# Mutating a minibinder against a helix-turn-helix regulator

The starting design is a 65-residue helical minibinder, set against the strands and one helix of a helix-turn-helix transcriptional regulator from Actinomycetes. All structures and binding effects here are computed, not measured in a laboratory.

Target: MSTTVEPLTVTARRWAHGWELIISEDDATQVRSLAHARQQVRDYLDTIDPDTDHSEVEIRLIPEEGADQIEQARRARQEAEAAEAQAAQAIREVVADLRHRRGYSITDTAALLGLSRGRISQLEQARSRAA

Starting binder: SNEEQLKIAQEMYDEYEKRVKAAPPNPAAEIQLKKLLKVIEAGDPKAADALLEQLQYMADMFPPQ

Structure prediction before any mutation:
Amino acid sequence: MSTTVEPLTVTARRWAHGWELIISEDDATQVRSLAHARQQVRDYLDTIDPDTDHSEVEIRLIPEEGADQIEQARRARQEAEAAEAQAAQAIREVVADLRHRRGYSITDTAALLGLSRGRISQLEQARSRAA
Amino acid sequence: SNEEQLKIAQEMYDEYEKRVKAAPPNPAAEIQLKKLLKVIEAGDPKAADALLEQLQYMADMFPPQ
């Protein structure tokens, strides 16, 4: 990972009628809804530092509470998606081996894998498109 | 002119500060007020349009009682 640009981290803290946006010890702003937070931070920075173009600054919003739980949930989802993709690939490879290398019929292949014949046909079609 | 924009900015700042003081506590607004006053005092013409827009937005977020 060799990017030269670090995102600007902004801490969001609940306020009675919206959100405080803490940029640093000396810089803060606010919004009513976090949907507008990134644009408001850029607009604020344009005001205090007009010599710098802030339109492309990457902004990472981190809530004061709940940040660790959000990251853990995101990581867990990514891991599950990767595992599902690996399993799907493994099944396609087994179908290709049984059907084409070993010459098993669609019916026998379906029985061995506990899948329908239509599913075997779909998996063969997906392998052909991927190859 | 820049002098006219800065005069308007000071008037908007005074109203914004009044509204912040009357509203529920917002430490971010207090930090922001200190920084914006320095921007007004610096008088940089490049900041003038952005300053007026920010002051209007912030004042609208804190409506008068």

The binder's second helix lies across target Glu20 and Asp26 to Gln30, while its third follows the target helix bearing Gln40, Tyr44 and Thr47. The loop before the second helix and the binder's tail both reach target Trp15. Each variant mutates the template, meaning the best binder so far, and is compared with it.

## Ile31 to Leu, Gln32 to Gly, Leu36 to Gln

In the second helix, Ile31 rests on target Asp26, Asp27 and Ala28, Gln32 hydrogen-bonds to target Thr29 and Gln30, and Leu36 grazes target Thr47. Predicted binding is sharply reduced. Leucine keeps isoleucine's partners, so suspicion falls on glycine, which gives up the hydrogen bonds and tends to destabilize helices.

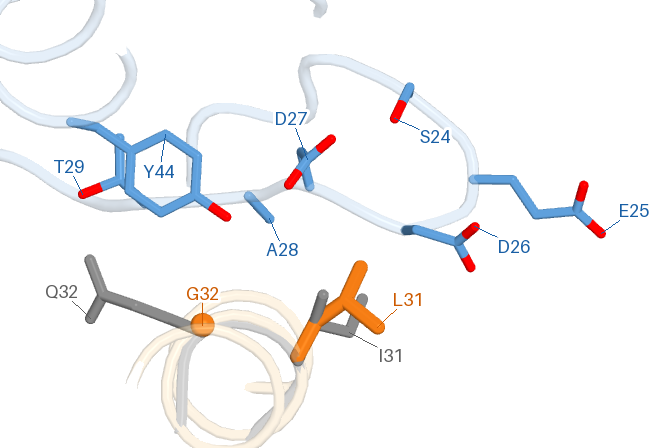
Ile31 to Leu and Gln32 to Gly near target Asp26 to Thr29, with old side chains gray, new ones orange and target residues blue. In every panel, a dashed line is a polar contact in that particular model; only those that persist from model to model count as bonds in the text.

## Ala28 to His, Gln32 to Lys, Leu36 to Val

Binder Ala28 sits against target Glu20, bonding to it through the backbone, and Gln32 and Leu36 change again. The predicted loss is large. No reliable binding pose emerges, so contacts cannot identify the cause.

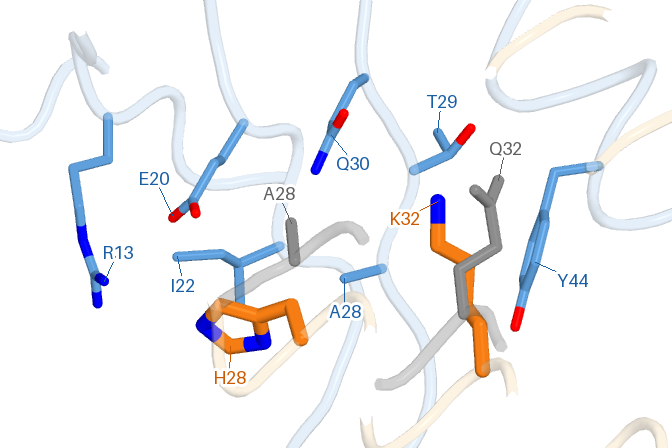
Gln32 to Lys and Ala28 to His, with target Glu20, Thr29 and Gln30.

## Pro24 to Glu, Pro27 to Glu, Met61 to Phe

The binder's Pro24 brushes the target's Trp15 loop, and its Pro27 skims target Arg13 and Glu20. Met61, in the third helix, lies on target Gln30, Val31 and Arg32.

Predicted binding is improved, and this becomes the template. Glu27 forms a salt bridge with target Arg13, Phe61 adds target Trp15 to methionine's partners, and Glu24 makes no lasting contact. Charge pairing and aromatic packing may both contribute.

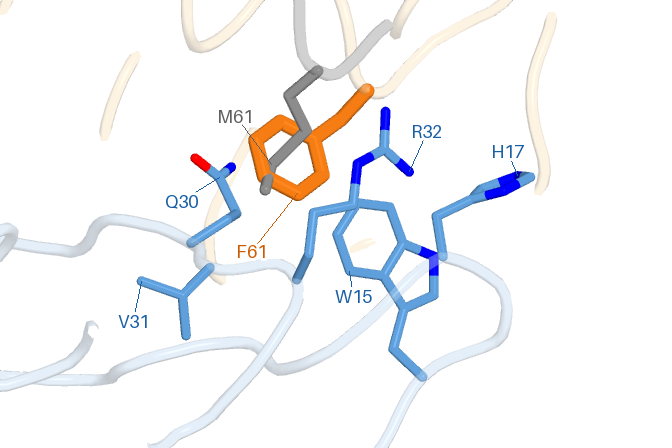
Met61 to Phe among target Trp15, Gln30, Val31 and Arg32.

## Ala29 to Leu, Leu51 to Ser

Binder Ala29 hardly reaches target Gln30, while Leu51 leans on target Thr47. The pair is predicted to be harmful. Leu29 gains nothing and Ser51 loses contact, suggesting that position 51 needs some nonpolar bulk.

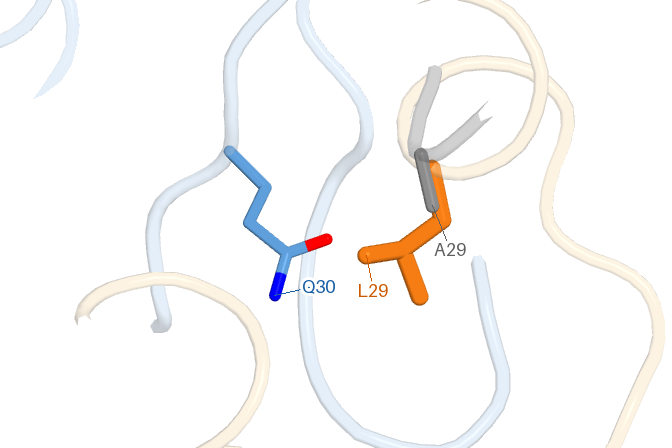
Ala29 to Leu beside target Gln30.

## Ile31 to His, Ala47 to Val, Gln54 to Tyr

Ile31 covers target Asp26 to Ala28, binder Ala47 grazes target Thr47 and Pro50, and Gln54 hydrogen-bonds to target Gln40. Predicted binding falls steeply. Without a trustworthy pose, crowding by the new rings is only a guess.

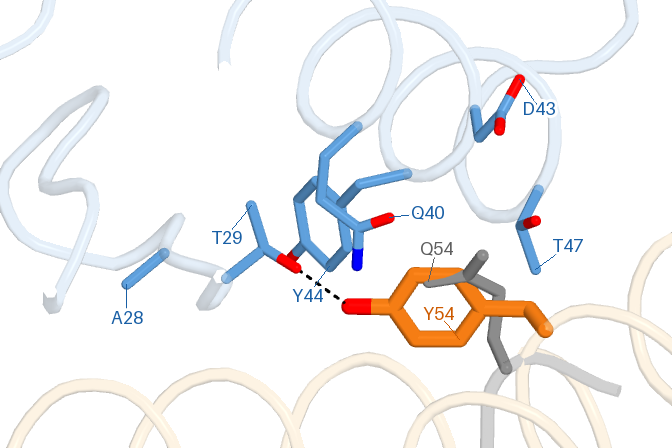
Gln54 to Tyr near target Gln40, Tyr44 and Thr47.

## Ile31 to Ala, Met58 to Val

Ile31 shrinks this time, as does Met58, which rests on target Tyr44. The result is a predicted loss. Ala31 only brushes target Asp26 and Val58 leaves the tyrosine, so both may be too short to pack well.

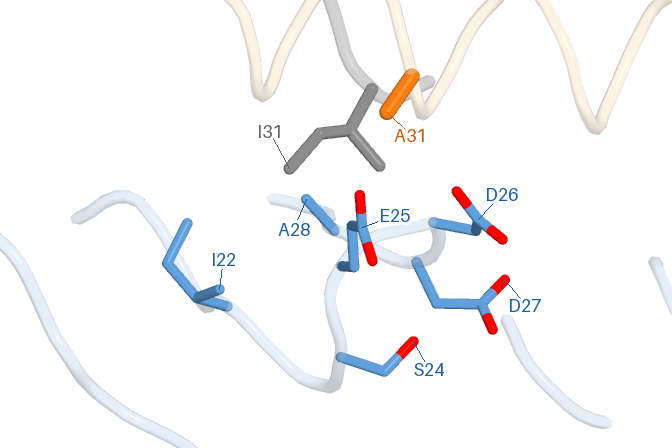
Ile31 to Ala facing target Asp26, Asp27 and Ala28.

## Glu27 to Trp, Asp44 to Asn, Leu51 to Lys

Binder Glu27 pairs with target Arg13, Asp44 sits near the like-charged target Asp51, and Leu51 touches target Thr47. Predicted binding is reduced. Trp27 finds target Ile22 and Ala28, Asn44 removes the repulsion, and Lys51 keeps its contact, but these apparently fail to offset the missing salt bridge.

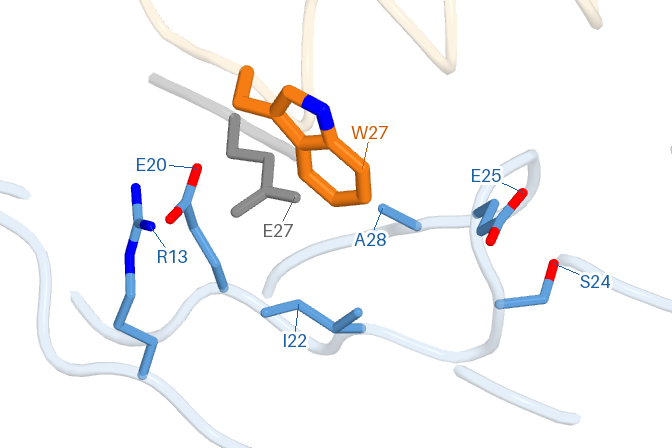
Glu27 to Trp near target Arg13, Ile22 and Ala28.

## Asn26 to Lys, Gln54 to Thr, Asp60 to Trp

Binder Asn26 nestles against target Trp15 and Glu20, Gln54 bonds to target Gln40, and Asp60's backbone bonds to target Arg32. The set is predicted to be very damaging. Both hydrogen bonds disappear and Lys26 leaves target Trp15. Threonine still touches target Thr47 but is probably too short to reach Gln40.

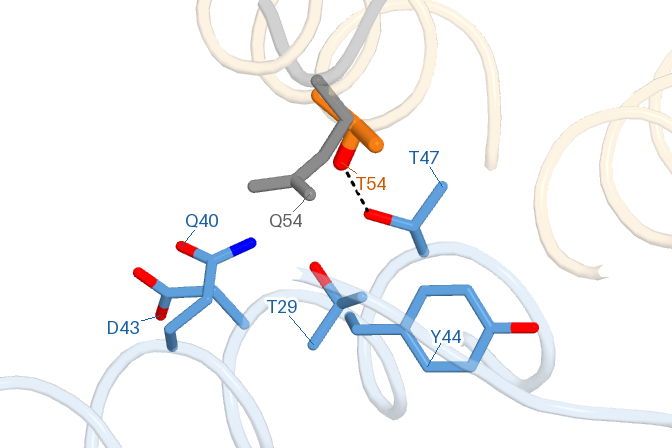
Gln54 to Thr with target Gln40, Tyr44 and Thr47.

## Asn26 to His, Glu27 to Tyr, Ala28 to His

These three binder neighbors face target Trp15, Arg13 and Glu20, respectively. A large predicted loss follows. His26 stays on the tryptophan and His28 bonds to the glutamate, but Tyr27 has no salt bridge. Binder Ile31 and Gln32 also lose their packing on target Ala28, perhaps wedged away by the added bulk.

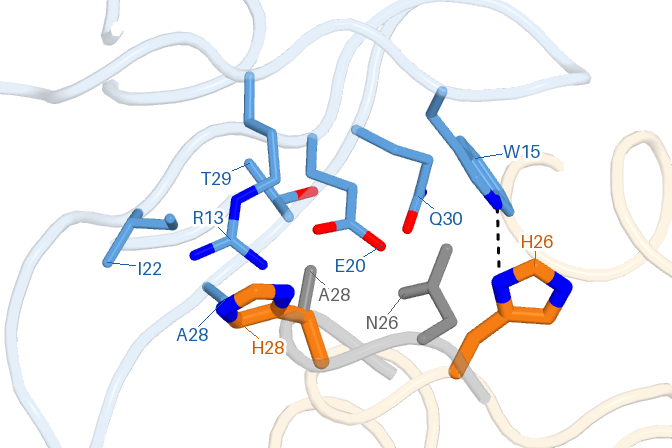
Ala28 to His and Asn26 to His near target Trp15, Glu20 and Ile22.

## Glu27 to Met, Ala28 to Lys

Here the binder's partners for target Arg13 and Glu20 change together. The combination is predicted to be harmful. Met27 holds nothing steadily, and Lys28 settles on target Ile22 and Ala28 instead of pairing with Glu20. Losing two polar links likely outweighs that packing.

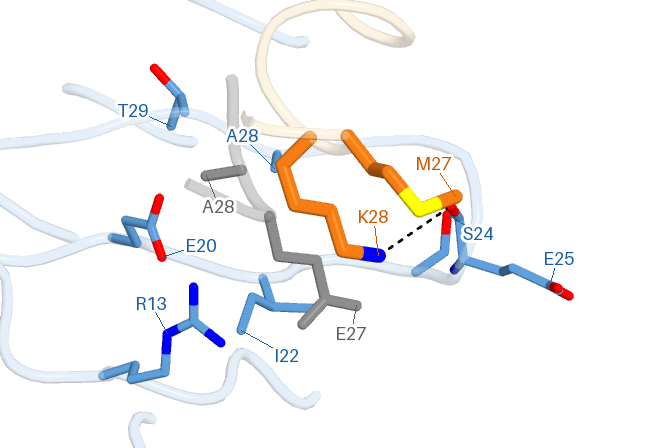
Ala28 to Lys and Glu27 to Met with target Arg13, Glu20 and Ile22.

## Glu27 to Pro, Tyr57 to His, Phe61 to Ile

Glu27 holds target Arg13, Tyr57 bonds to the backbone of target Gln30, and Phe61 spans target Trp15 and Gln30 to Arg32. Predicted binding drops. His57 preserves the hydrogen bond, but Pro27 forfeits the salt bridge and Ile61 misses target Arg32, either of which could matter.

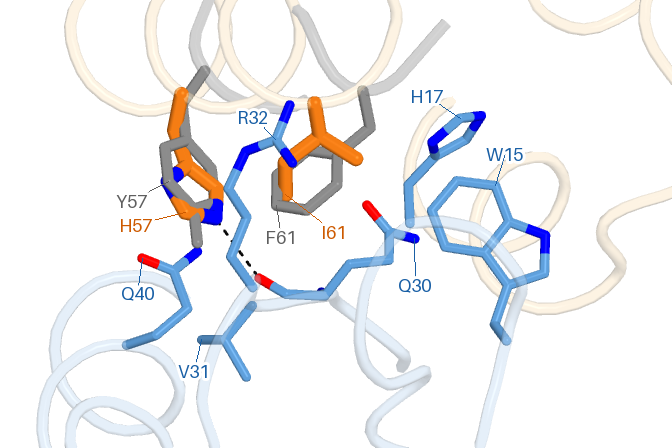
Phe61 to Ile and Tyr57 to His with target Trp15, Gln30, Arg32 and Gln40.

## Ala28 to Val, Phe62 to Trp

Binder Ala28 abuts target Glu20, and Phe62, in the tail, touches target Trp15. Predicted binding is essentially unchanged, so the template stays. Val28 loses the backbone bond but adds packing on target Ala28 and Thr29, while Trp62 makes no lasting contact. These changes may cancel.

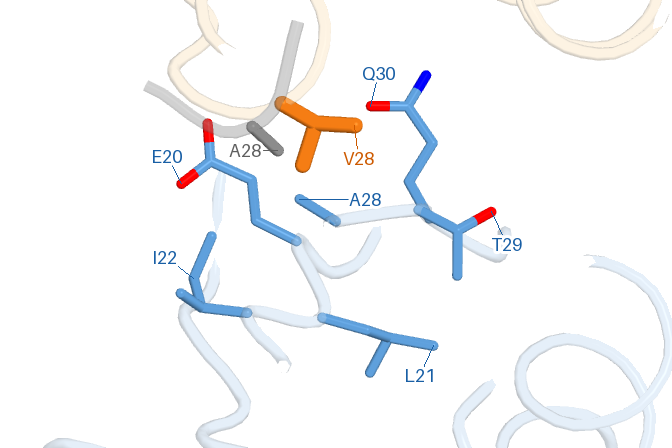
Ala28 to Val beside target Glu20, Ala28 and Thr29.

## Glu27 to Phe, Lys35 to Leu, Phe62 to Tyr

Binder Glu27 and Lys35 form salt bridges with target Arg13 and Asp27, and Phe62 meets target Trp15. Predicted binding is greatly reduced. No dependable pose remains, though removing both charge pairs is a plausible cause.

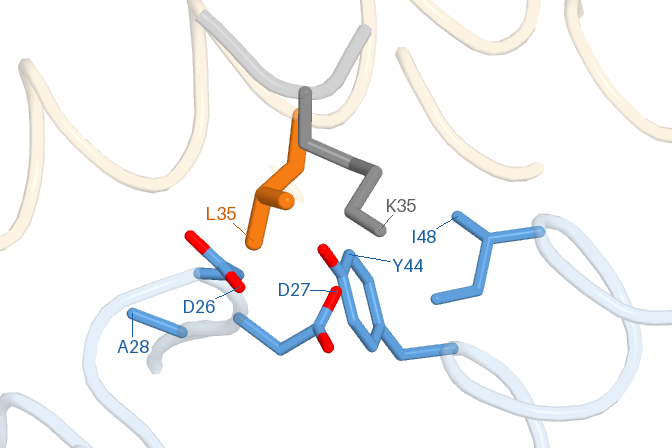
Lys35 to Leu near target Asp26, Asp27 and Ile48, with the variant laid onto the template's pose.

## Glu24 to Pro, Lys38 to Arg

Neither binder Glu24, in the loop, nor Lys38, in the second helix, has a steady target partner. The pair brings a predicted gain and is carried forward as the template.

Arg38 forms a salt bridge with target Asp26. The restored Pro24 rests on target Ala16, and its backbone bonds to target Trp15, as does that of binder Pro25. Arginine's reach and a stiffer loop could each be helping.

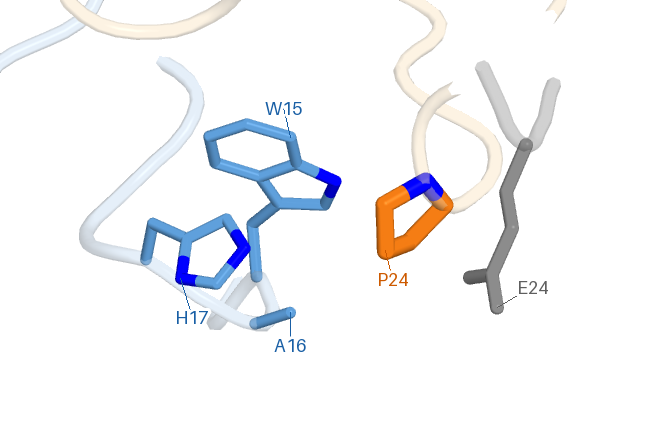
Glu24 to Pro beside target Trp15, Ala16 and His17.

## Pro24 to Leu, Phe62 to Tyr

Binder Pro24 holds the target's Trp15 loop, and Phe62 lies on target Trp15 and Gln30. These mutations are predicted to be strongly damaging. Leu24 moves to target Gln30 and Tyr62 to target Val31 and Arg32, while the backbone bonds to Trp15 vanish. The binder seems to have shifted out of register.

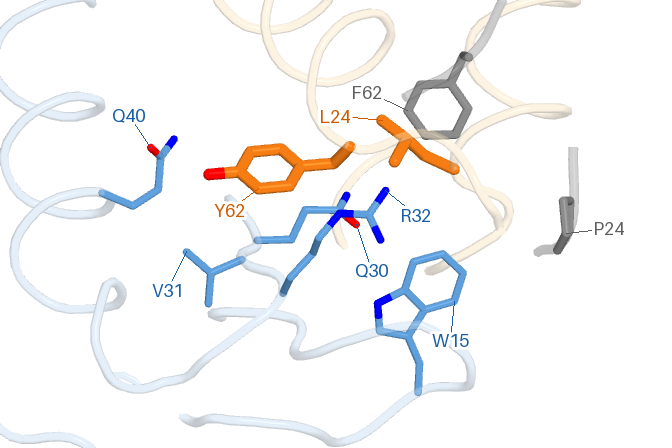
Phe62 to Tyr and Pro24 to Leu near target Trp15, Gln30 and Arg32, with the old binder laid onto the new pose.

## Gln32 to Val, Leu51 to Val, Phe62 to Tyr

In this template, Gln32 bonds to the backbone of target Ala28, Leu51 touches target Ile48, and Phe62 still meets target Trp15. The trio is predicted to be tolerated, with no clear gain, and is not adopted. Val32 makes little contact, but Val51 and Tyr62 keep hold of target Ile48 and Trp15. Tyrosine can evidently fit, which points toward Leu24 in the previous variant.

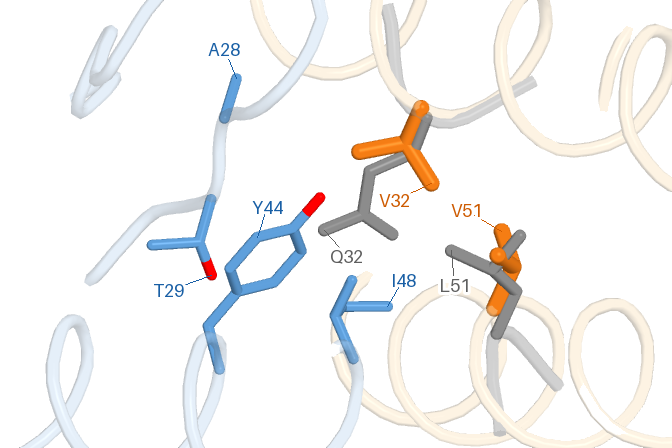
Gln32 to Val and Leu51 to Val with target Ala28, Tyr44 and Ile48.

## Glu27 to Ser, Lys35 to Ile, Glu53 to Lys

Binder Glu27 and Lys35 pair with target Arg13 and Asp27, and Glu53 leans on target Thr47. The predicted loss is severe. Ser27 keeps a backbone bond to target Glu20 and Ile35 finds target Tyr44, but Lys53 loses contact. Both salt bridges are gone, which probably explains much of the decline.

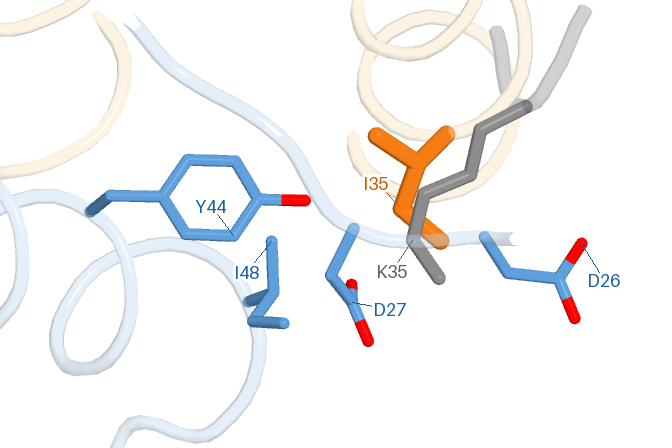
Lys35 to Ile near target Asp27, Tyr44 and Ile48.

## The resulting design

The best binder differs from the start by Pro27 to Glu, Lys38 to Arg and Met61 to Phe. Its interface is confidently modelled, and its predicted binding is improved.

Final binder: SNEEQLKIAQEMYDEYEKRVKAAPPNEAAEIQLKKLLRVIEAGDPKAADALLEQLQYMADFFPPQ

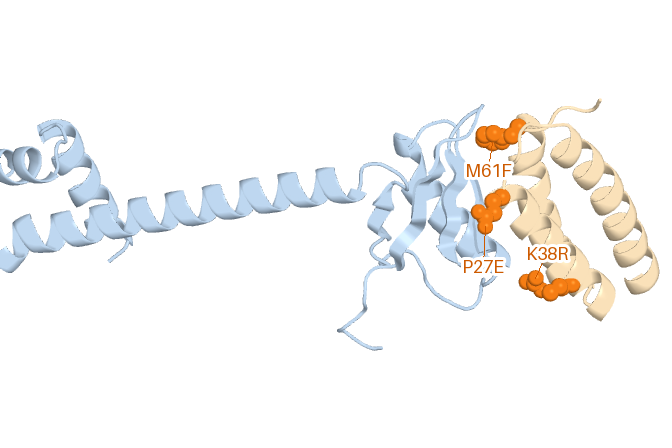
The whole final complex, with the target pale blue, the binder pale orange and side chains that differ from the start as orange spheres.

## What this target wants

Mutations always came in groups, so individual preferences are inferences. The predictions favor complementary charges along the binder's second helix: Glu27 for target Arg13, Lys35 for target Asp27 and Arg38 for target Asp26. Every variant that replaced Glu27 fared worse.

They also favor Pro24 and Phe61 around target Trp15, Ile31 over target Asp26 to Ala28, and Gln54 reaching target Gln40. Binder position 28 suits a small side chain and position 51 a nonpolar one, while position 62 can accept other aromatics.

The changes to avoid, by these predictions, are histidine or lysine at binder position 28, glycine or lysine at 32, leucine at 24, and trading salt bridges for hydrophobic packing.